This session's target is a putative GNAT family N-acyltransferase from Abyssicoccus albus, and the sequence shown may be only one domain of it. Enzymes of the GNAT family typically transfer an acyl group from acyl-coenzyme A to an acceptor molecule.

Target sequence: MSNKVQQANTFVLFGHCVRIRFEVFVMEQNVPSHEELTGQEDEFIHFIAQDTTSKDYIGTALYEVIDDQIIHIRRVAVSKSHRNQGIGQMLIDYIEQFARTKGFKVSELDAQVQAIPFYEKLGYVVDSDVFLDAGIEHRTMKKDLQ

The binder is a minibinder of 69 residues, and we begin from this one.

Starting binder sequence: MSPREKFRQLKLAALIAGFEAGGIDDDFLEELEELIRRSARGDEIEAYEEMRRIVEKYYGREVVERFLP

Where on the target does it sit? Mostly along a helical stretch running from Phe11 to Phe22, with Ser33, the loop from Leu37 to Gln40, and the acidic run Glu41, Asp42 and Glu43 close by. So the site offers greasy surface, especially Phe11, Phe14, Val18 and Phe22, beside polar and negatively charged groups. The binder meets it with two helices, called helix 1 and helix 2 below.

The structures and binding effects here are all computed, not measured, and they may be mistaken. Each design alters the baseline, meaning the best design so far.

### Position 19, leucine

Q: In helix 1, would phenylalanine 19 to leucine tighten or loosen the grip on the target?

A: Tighten it, by a large predicted margin, so this design becomes the baseline. The binder's Phe19 touches Phe22 and Met27 of the target. Leu19 keeps Phe22, gives up Met27, and reaches Val18 and Arg19 instead. Next door, the binder's Glu20 also gains contact with Phe22, while Leu12 loses Phe14. A likely reason is that the smaller, still greasy side chain fits this patch better than a bulky ring.

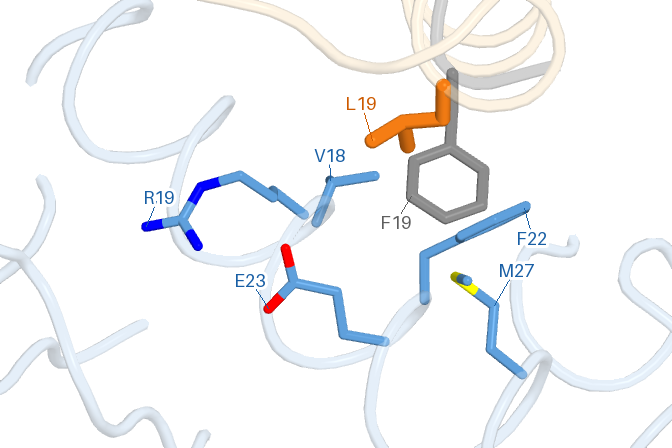
Phenylalanine 19 to leucine, with the old side chain in gray, the new one in orange, and target residues including Val18, Arg19, Phe22 and Met27 in blue. The close-ups each come from a single predicted structure, whose polar contacts are dashed; some don't hold up in repeat predictions, and the text doesn't count them.

### Position 15, glycine

Q: Label the leucine 15 to glycine variant, also in helix 1, as gain, loss or neutral with respect to binding.

A: Loss, and a large one, is the prediction; the baseline stands. Leu15 lies against Phe11, Phe14, Gly15 and Val18 of the target. With glycine the model settles on no reliable binding arrangement, so there are no new contacts to read. Glycine has no side chain to fill that greasy space, which probably accounts for the damage.

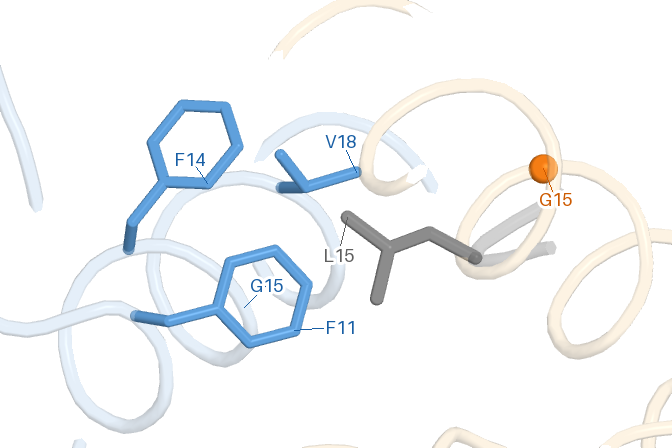
Leucine 15 to glycine, laid onto the earlier design's pose, near the target's Phe11, Phe14, Gly15 and Val18.

### Position 32, glutamine

Q: Any binding penalty from leucine 32 to glutamine, in helix 2?

A: Yes, a plain penalty is expected, and the baseline is kept. Leu32 rests on the target's Phe11, and Gln32 still touches that same ring. The contact survives, but its character changes: a polar amide is probably a poorer partner for an aromatic ring than a greasy side chain.

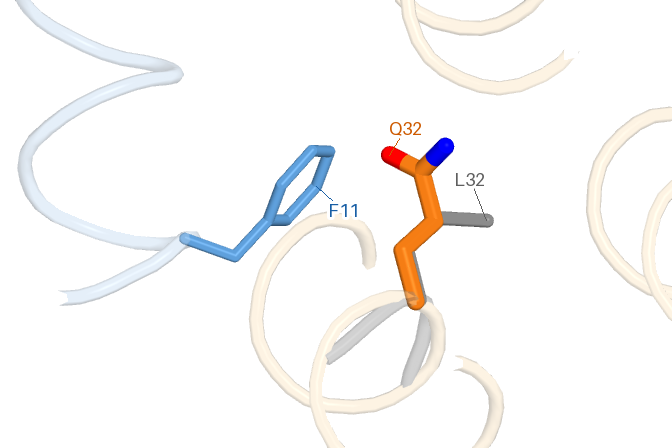
Leucine 32 to glutamine, beside the target's Phe11.

### Position 19, aspartate

Q: Back in helix 1, is the leucine 19 to aspartate variant a stronger binder?

A: No, it is predicted to be a much weaker one, and the baseline does not move. Leu19 contacts Val18, Arg19 and Phe22 of the target. With aspartate, the model again gives no trustworthy pose. Arg19 might seem a natural partner for a negative charge, but the likelier story is that a charged group is costly against Val18 and Phe22.

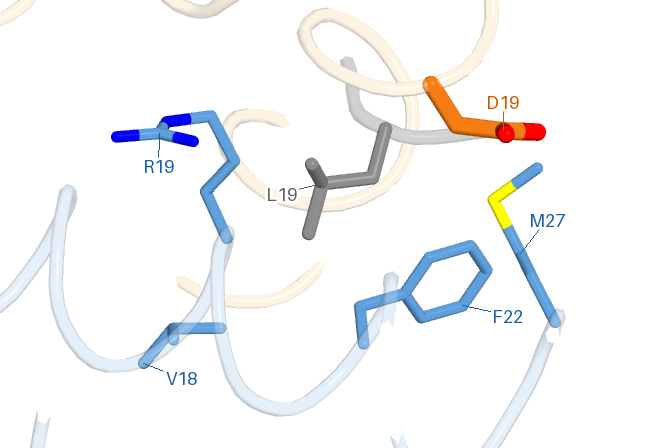
Leucine 19 to aspartate, near the target's Val18, Arg19, Phe22 and Met27.

### Position 12, tyrosine

Q: Categorise leucine 12 to tyrosine, in helix 1: affinity-enhancing, affinity-reducing or affinity-neutral.

A: Affinity-neutral, as far as the prediction can tell, so the substitution is not carried forward. Leu12 touches the target's Leu37. Tyr12 leaves it for Phe14, Gly39 and Glu41, and hydrogen-bonds to both the backbone and the side chain of Asp42. The new polar contacts seem only to make up for the greasy one given up.

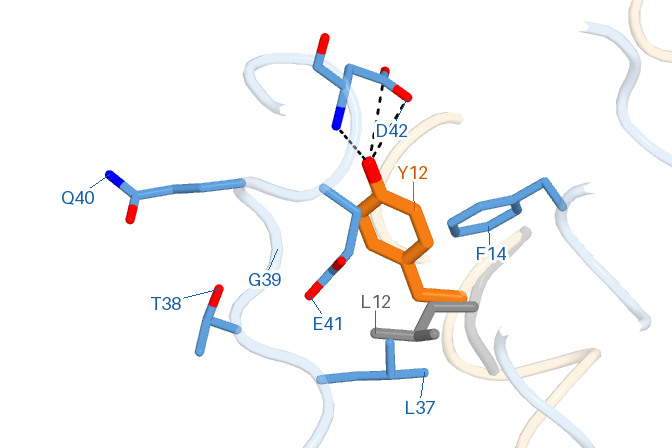
Leucine 12 to tyrosine, with target residues including Phe14, Leu37, Gly39, Glu41 and Asp42.

### Position 43, serine

Q: Explain whether the aspartate 43 to serine variant, in a binder loop, gains or loses affinity for the target compared with the baseline.

A: Neither; predicted affinity is about the same, and the baseline stays. Neither Asp43 nor Ser43 has a lasting contact with the target. Removing a charge here probably matters little because the residue lies away from the interface.

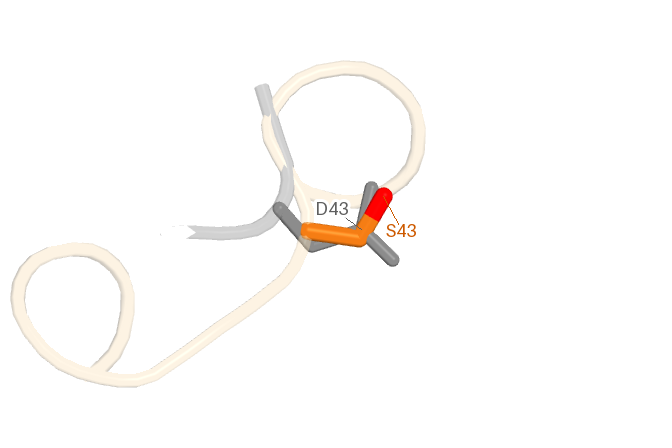
Aspartate 43 to serine, with no target residue close enough to be drawn.

### Position 36, valine

Q: In helix 2, would isoleucine 36 to valine tighten or loosen the grip on the target?

A: Loosen it, plainly, according to the prediction, and the baseline holds. Ile36 touches the target's Phe11; Val36 makes no steady contact. The binder's Glu33 also loses its hydrogen bond to the backbone of Phe11. Valine is just one carbon smaller, and that is probably enough to lose touch with the ring.

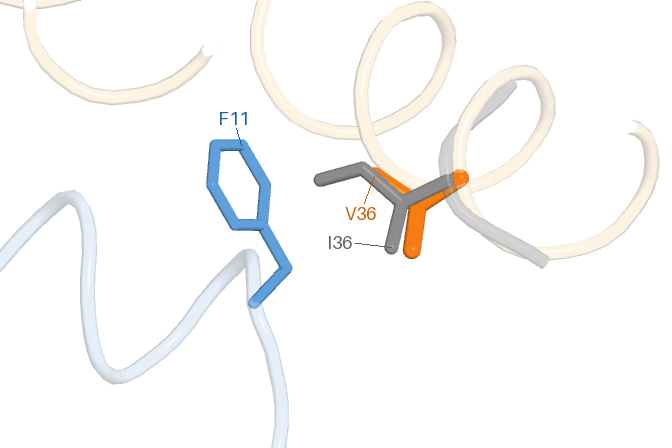
Isoleucine 36 to valine, beside the target's Phe11.

### Position 25, proline

Q: Label the aspartate 25 to proline variant, in the loop before helix 2, as gain, loss or neutral.

A: Neutral, the model suggests, and the baseline is unchanged. Neither residue has a steady contact with the target, which fits the small effect. Proline is rigid, but this loop appears to accommodate it.

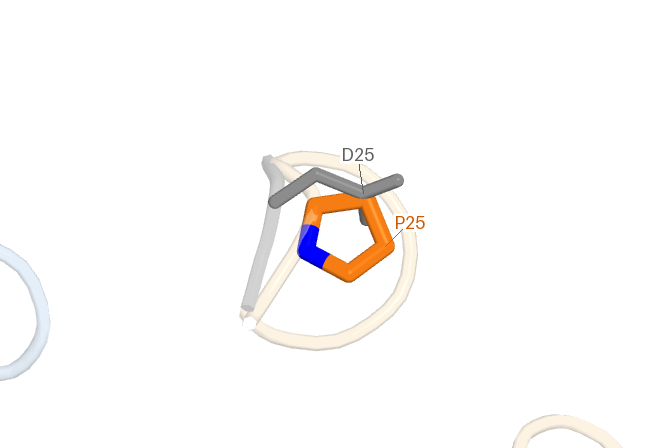
Aspartate 25 to proline, with no target residue close enough to be drawn.

### Position 10, alanine

Q: Any binding penalty from leucine 10 to alanine, in helix 1?

A: None; it's a predicted bonus, a plain one, and this design becomes the new baseline. Yet neither Leu10 nor Ala10 touches the target steadily. What changes is nearby: the binder's Arg8 gains a hydrogen bond to the backbone of Gly39, and Leu12 gains contact with Val18. Perhaps the smaller side chain lets its neighbours settle differently, but the contacts do not prove it.

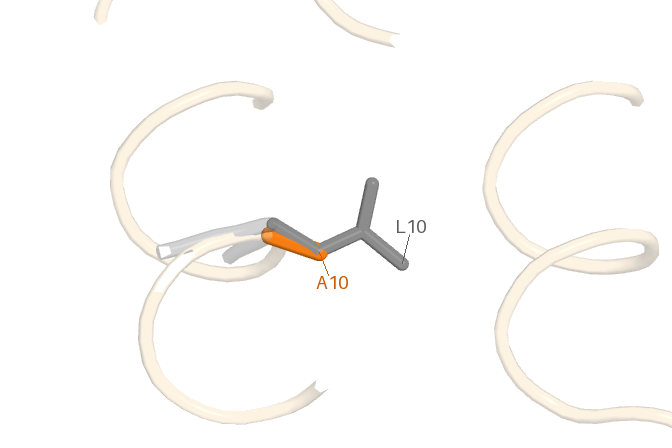
Leucine 10 to alanine, with no target residue close enough to be drawn.

### Position 11, methionine

Q: Is the lysine 11 to methionine variant, in helix 1, a stronger binder?

A: No, it is predicted to be far weaker, so the baseline remains. Lys11 touches the target's Phe11, and so does Met11. Elsewhere, Arg8 loses its hydrogen bond to the backbone of Gly39, and Glu33 loses one to the backbone of Val12. The substitution removes a positive charge near an acidic stretch of target, which may contribute, but the contacts do not fully explain so large a drop.

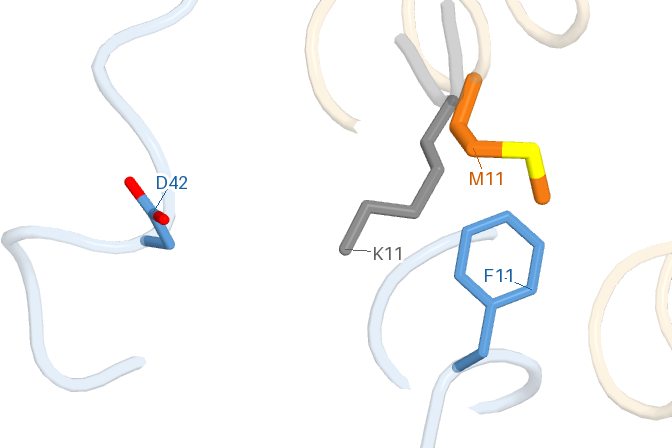
Lysine 11 to methionine, near the target's Phe11 and Asp42.

### Position 32, phenylalanine

Q: Categorise leucine 32 to phenylalanine, in helix 2: affinity-enhancing, affinity-reducing or affinity-neutral.

A: Affinity-reducing, strongly so in the prediction, and the baseline stays put. Phe32 still meets the target's Phe11, just as Leu32 does. Around it, the binder's Leu29 gains Phe11 but loses Gly15, and Ile24 loses Arg19. The larger ring probably crowds a place that leucine fits.

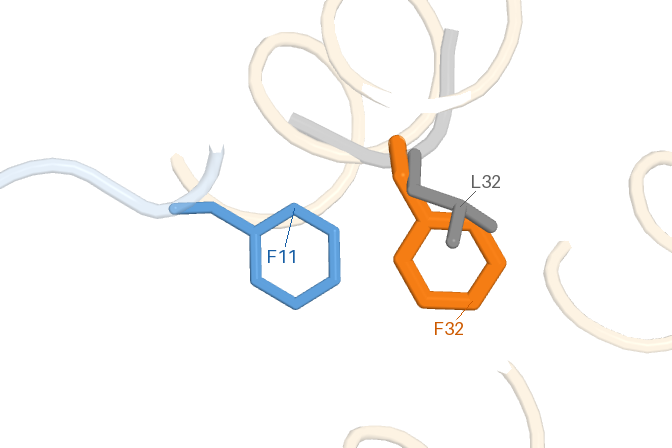
Leucine 32 to phenylalanine, beside the target's Phe11.

### Position 16, lysine

Q: Explain whether the isoleucine 16 to lysine variant, in helix 1, gains or loses affinity compared with the baseline.

A: Neither; affinity is predicted to be roughly conserved, and the baseline is retained. Ile16 touches the target's Leu37. Lys16 keeps that contact and adds a hydrogen bond to the backbone of Leu37. Lysine's long carbon chain can probably stand in for the greasy side chain, though the extra bond brings no visible profit.

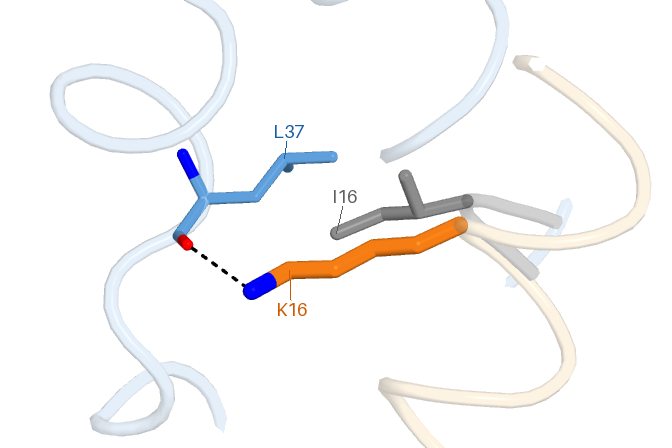
Isoleucine 16 to lysine, beside the target's Leu37.

### Position 33, lysine

Q: In helix 2, would glutamate 33 to lysine tighten or loosen the grip on the target?

A: Loosen it, by a large predicted margin; the baseline survives. Glu33 hydrogen-bonds to the backbone of Phe11 and Val12 and touches both residues. Lys33 keeps only contact with Val12. Arg8 loses Gly39, Lys11 loses Phe11, and Leu29 loses Gly15. Reversing the charge probably makes this side chain a poor match for the backbone groups that glutamate binds.

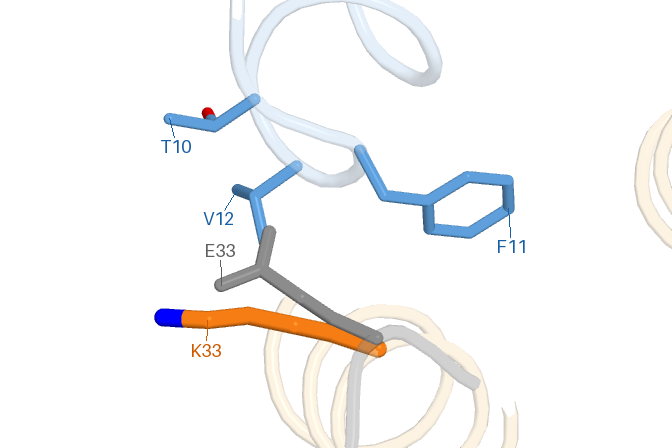
Glutamate 33 to lysine, near the target's Thr10, Phe11 and Val12.

### Position 26, leucine

Q: Label the aspartate 26 to leucine variant, in helix 2, as gain, loss or neutral.

A: Loss, a plain one by prediction, and the baseline is kept. Asp26 hydrogen-bonds to the target's His16. Leu26 has only a marginal contact with Val12. Lys11 also loses Phe11, and Leu29 loses Gly15. A greasy side chain cannot replace the hydrogen bond to histidine, which is the likely cost.

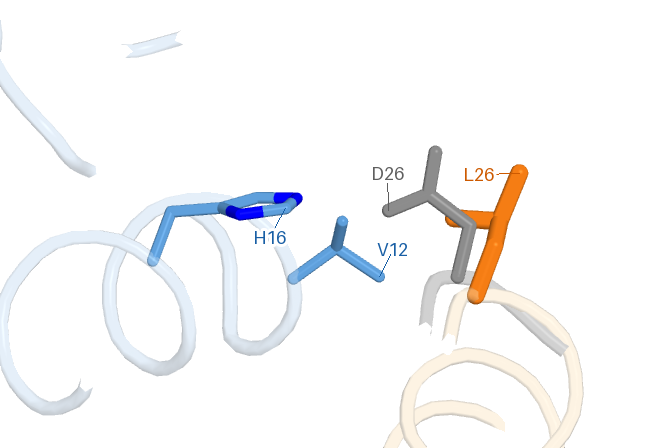
Aspartate 26 to leucine, near the target's Val12 and His16.

### Position 29, valine

Q: Any binding penalty from leucine 29 to valine, in helix 2?

A: Yes, a heavy one is predicted, and the baseline stands. Leu29 touches Val12, Gly15 and His16 of the target. Val29 keeps Val12 and picks up Phe11, but loses the other two. The hydrogen bonds from Arg8 to Gly39 and from Asp26 to His16 disappear as well. Valine is probably too short to hold the same ground.

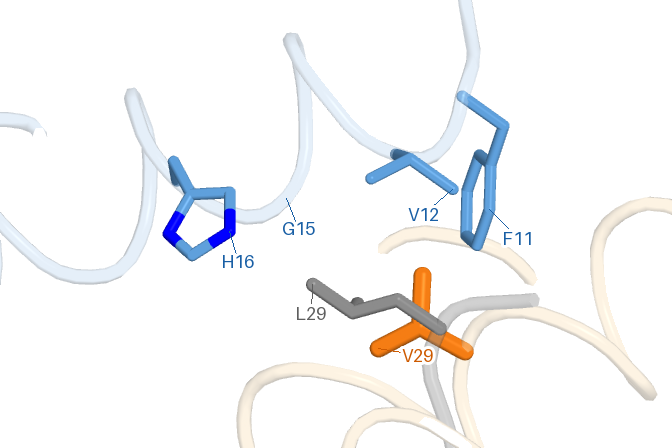
Leucine 29 to valine, near the target's Phe11, Val12, Gly15 and His16.

### Position 19, alanine

Q: Is the leucine 19 to alanine variant, in helix 1, a stronger binder?

A: No, it is predicted to be a plainly weaker binder, and the baseline continues. Of Leu19's three partners, Val18, Arg19 and Phe22, Ala19 keeps only Phe22. Leu12 loses Val18, and hydrogen bonds from Asp26 and Glu33 also go. Alanine is greasy but probably too small to cover the patch.

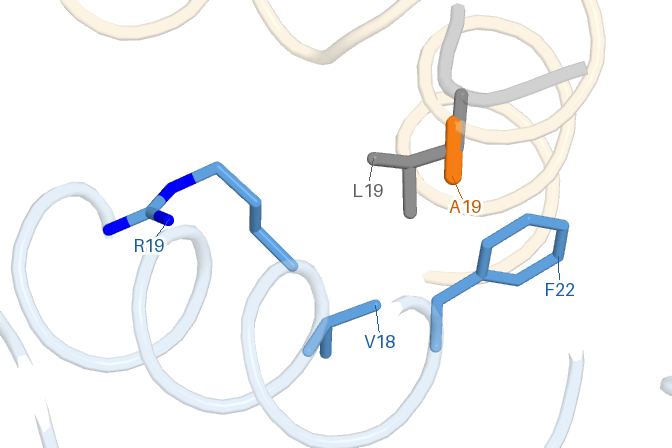
Leucine 19 to alanine, near the target's Val18, Arg19 and Phe22.

### Positions 9, 12 and 16 together

Q: Categorise glutamine 9 to lysine, leucine 12 to threonine and isoleucine 16 to valine, all in helix 1 and made at once: affinity-enhancing, affinity-reducing or affinity-neutral.

A: Affinity-enhancing, plainly, in the prediction, and this design takes over as the baseline. Gln9 has no steady contact, whereas Lys9 hydrogen-bonds to the backbone of Thr38. Leu12 touches Val18 and Leu37; Thr12 keeps Leu37, adds Gly39 and Glu41, and hydrogen-bonds to Glu41. Val16 keeps Ile16's contact with Leu37. Against this, Arg8 loses its hydrogen bond to Gly39. The new polar contacts may help, but the three substitutions arrive together, so none can claim the credit.

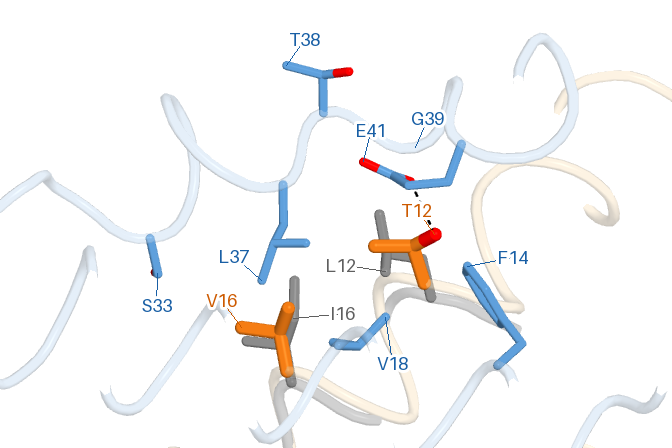
Leucine 12 to threonine and isoleucine 16 to valine, with target residues including Val18, Leu37, Gly39 and Glu41.

### Where we arrive

This last design is the best overall, and it is predicted to bind far better than the starting one. It carries leucine 19, alanine 10, lysine 9, threonine 12 and valine 16.

Final binder sequence: MSPREKFRKAKTAALVAGLEAGGIDDDFLEELEELIRRSARGDEIEAYEEMRRIVEKYYGREVVERFLP

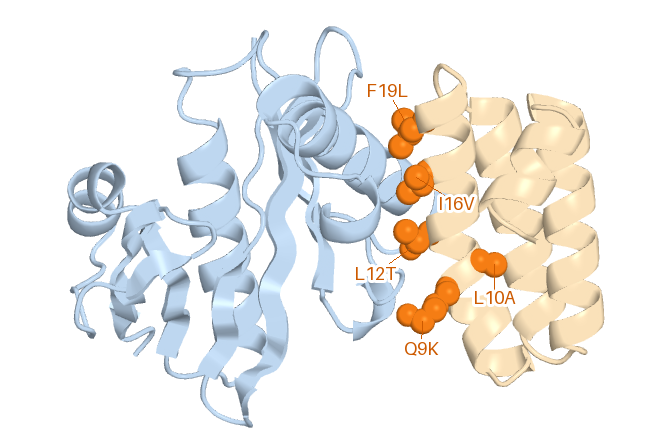
The whole final complex, with the target in pale blue, the binder in pale orange, and the side chains that differ from the start as orange spheres.

### What this target wants from a binder

What do the predictions favor? First, greasy side chains of the right size against the target's helical stretch. Leucine does best of those tried at 15, 19, 29 and 32. Position 19 disfavors phenylalanine, alanine and aspartate; position 32 disfavors glutamine and phenylalanine; position 29 disfavors valine, and position 15 glycine. At 36, isoleucine is favored over valine.

Second, keep the polar residues that have a job: glutamate 33 for the backbone of Phe11 and Val12, and aspartate 26 for His16. Lysine 11 is favored over methionine, for reasons only partly visible. Arginine 8, which forms salt bridges with Asp42 and Glu43 in the final model, and glutamate 20, which hydrogen-bonds to Ser33, look useful but are never tested.

Third, the edge near Leu37 to Glu41 is more forgiving. Position 12 accepts leucine or tyrosine about equally, and position 16 isoleucine or lysine. Lysine 9, threonine 12 and valine 16 are favored as a set, with their separate shares unknown. Alanine at 10 helps without touching the target, while the changes tried at 25 and 43, also out of contact, make little difference.

What to avoid, then, is a hole or a charge in the greasy core, a ring where leucine fits, and the loss of a polar partner that is already well placed.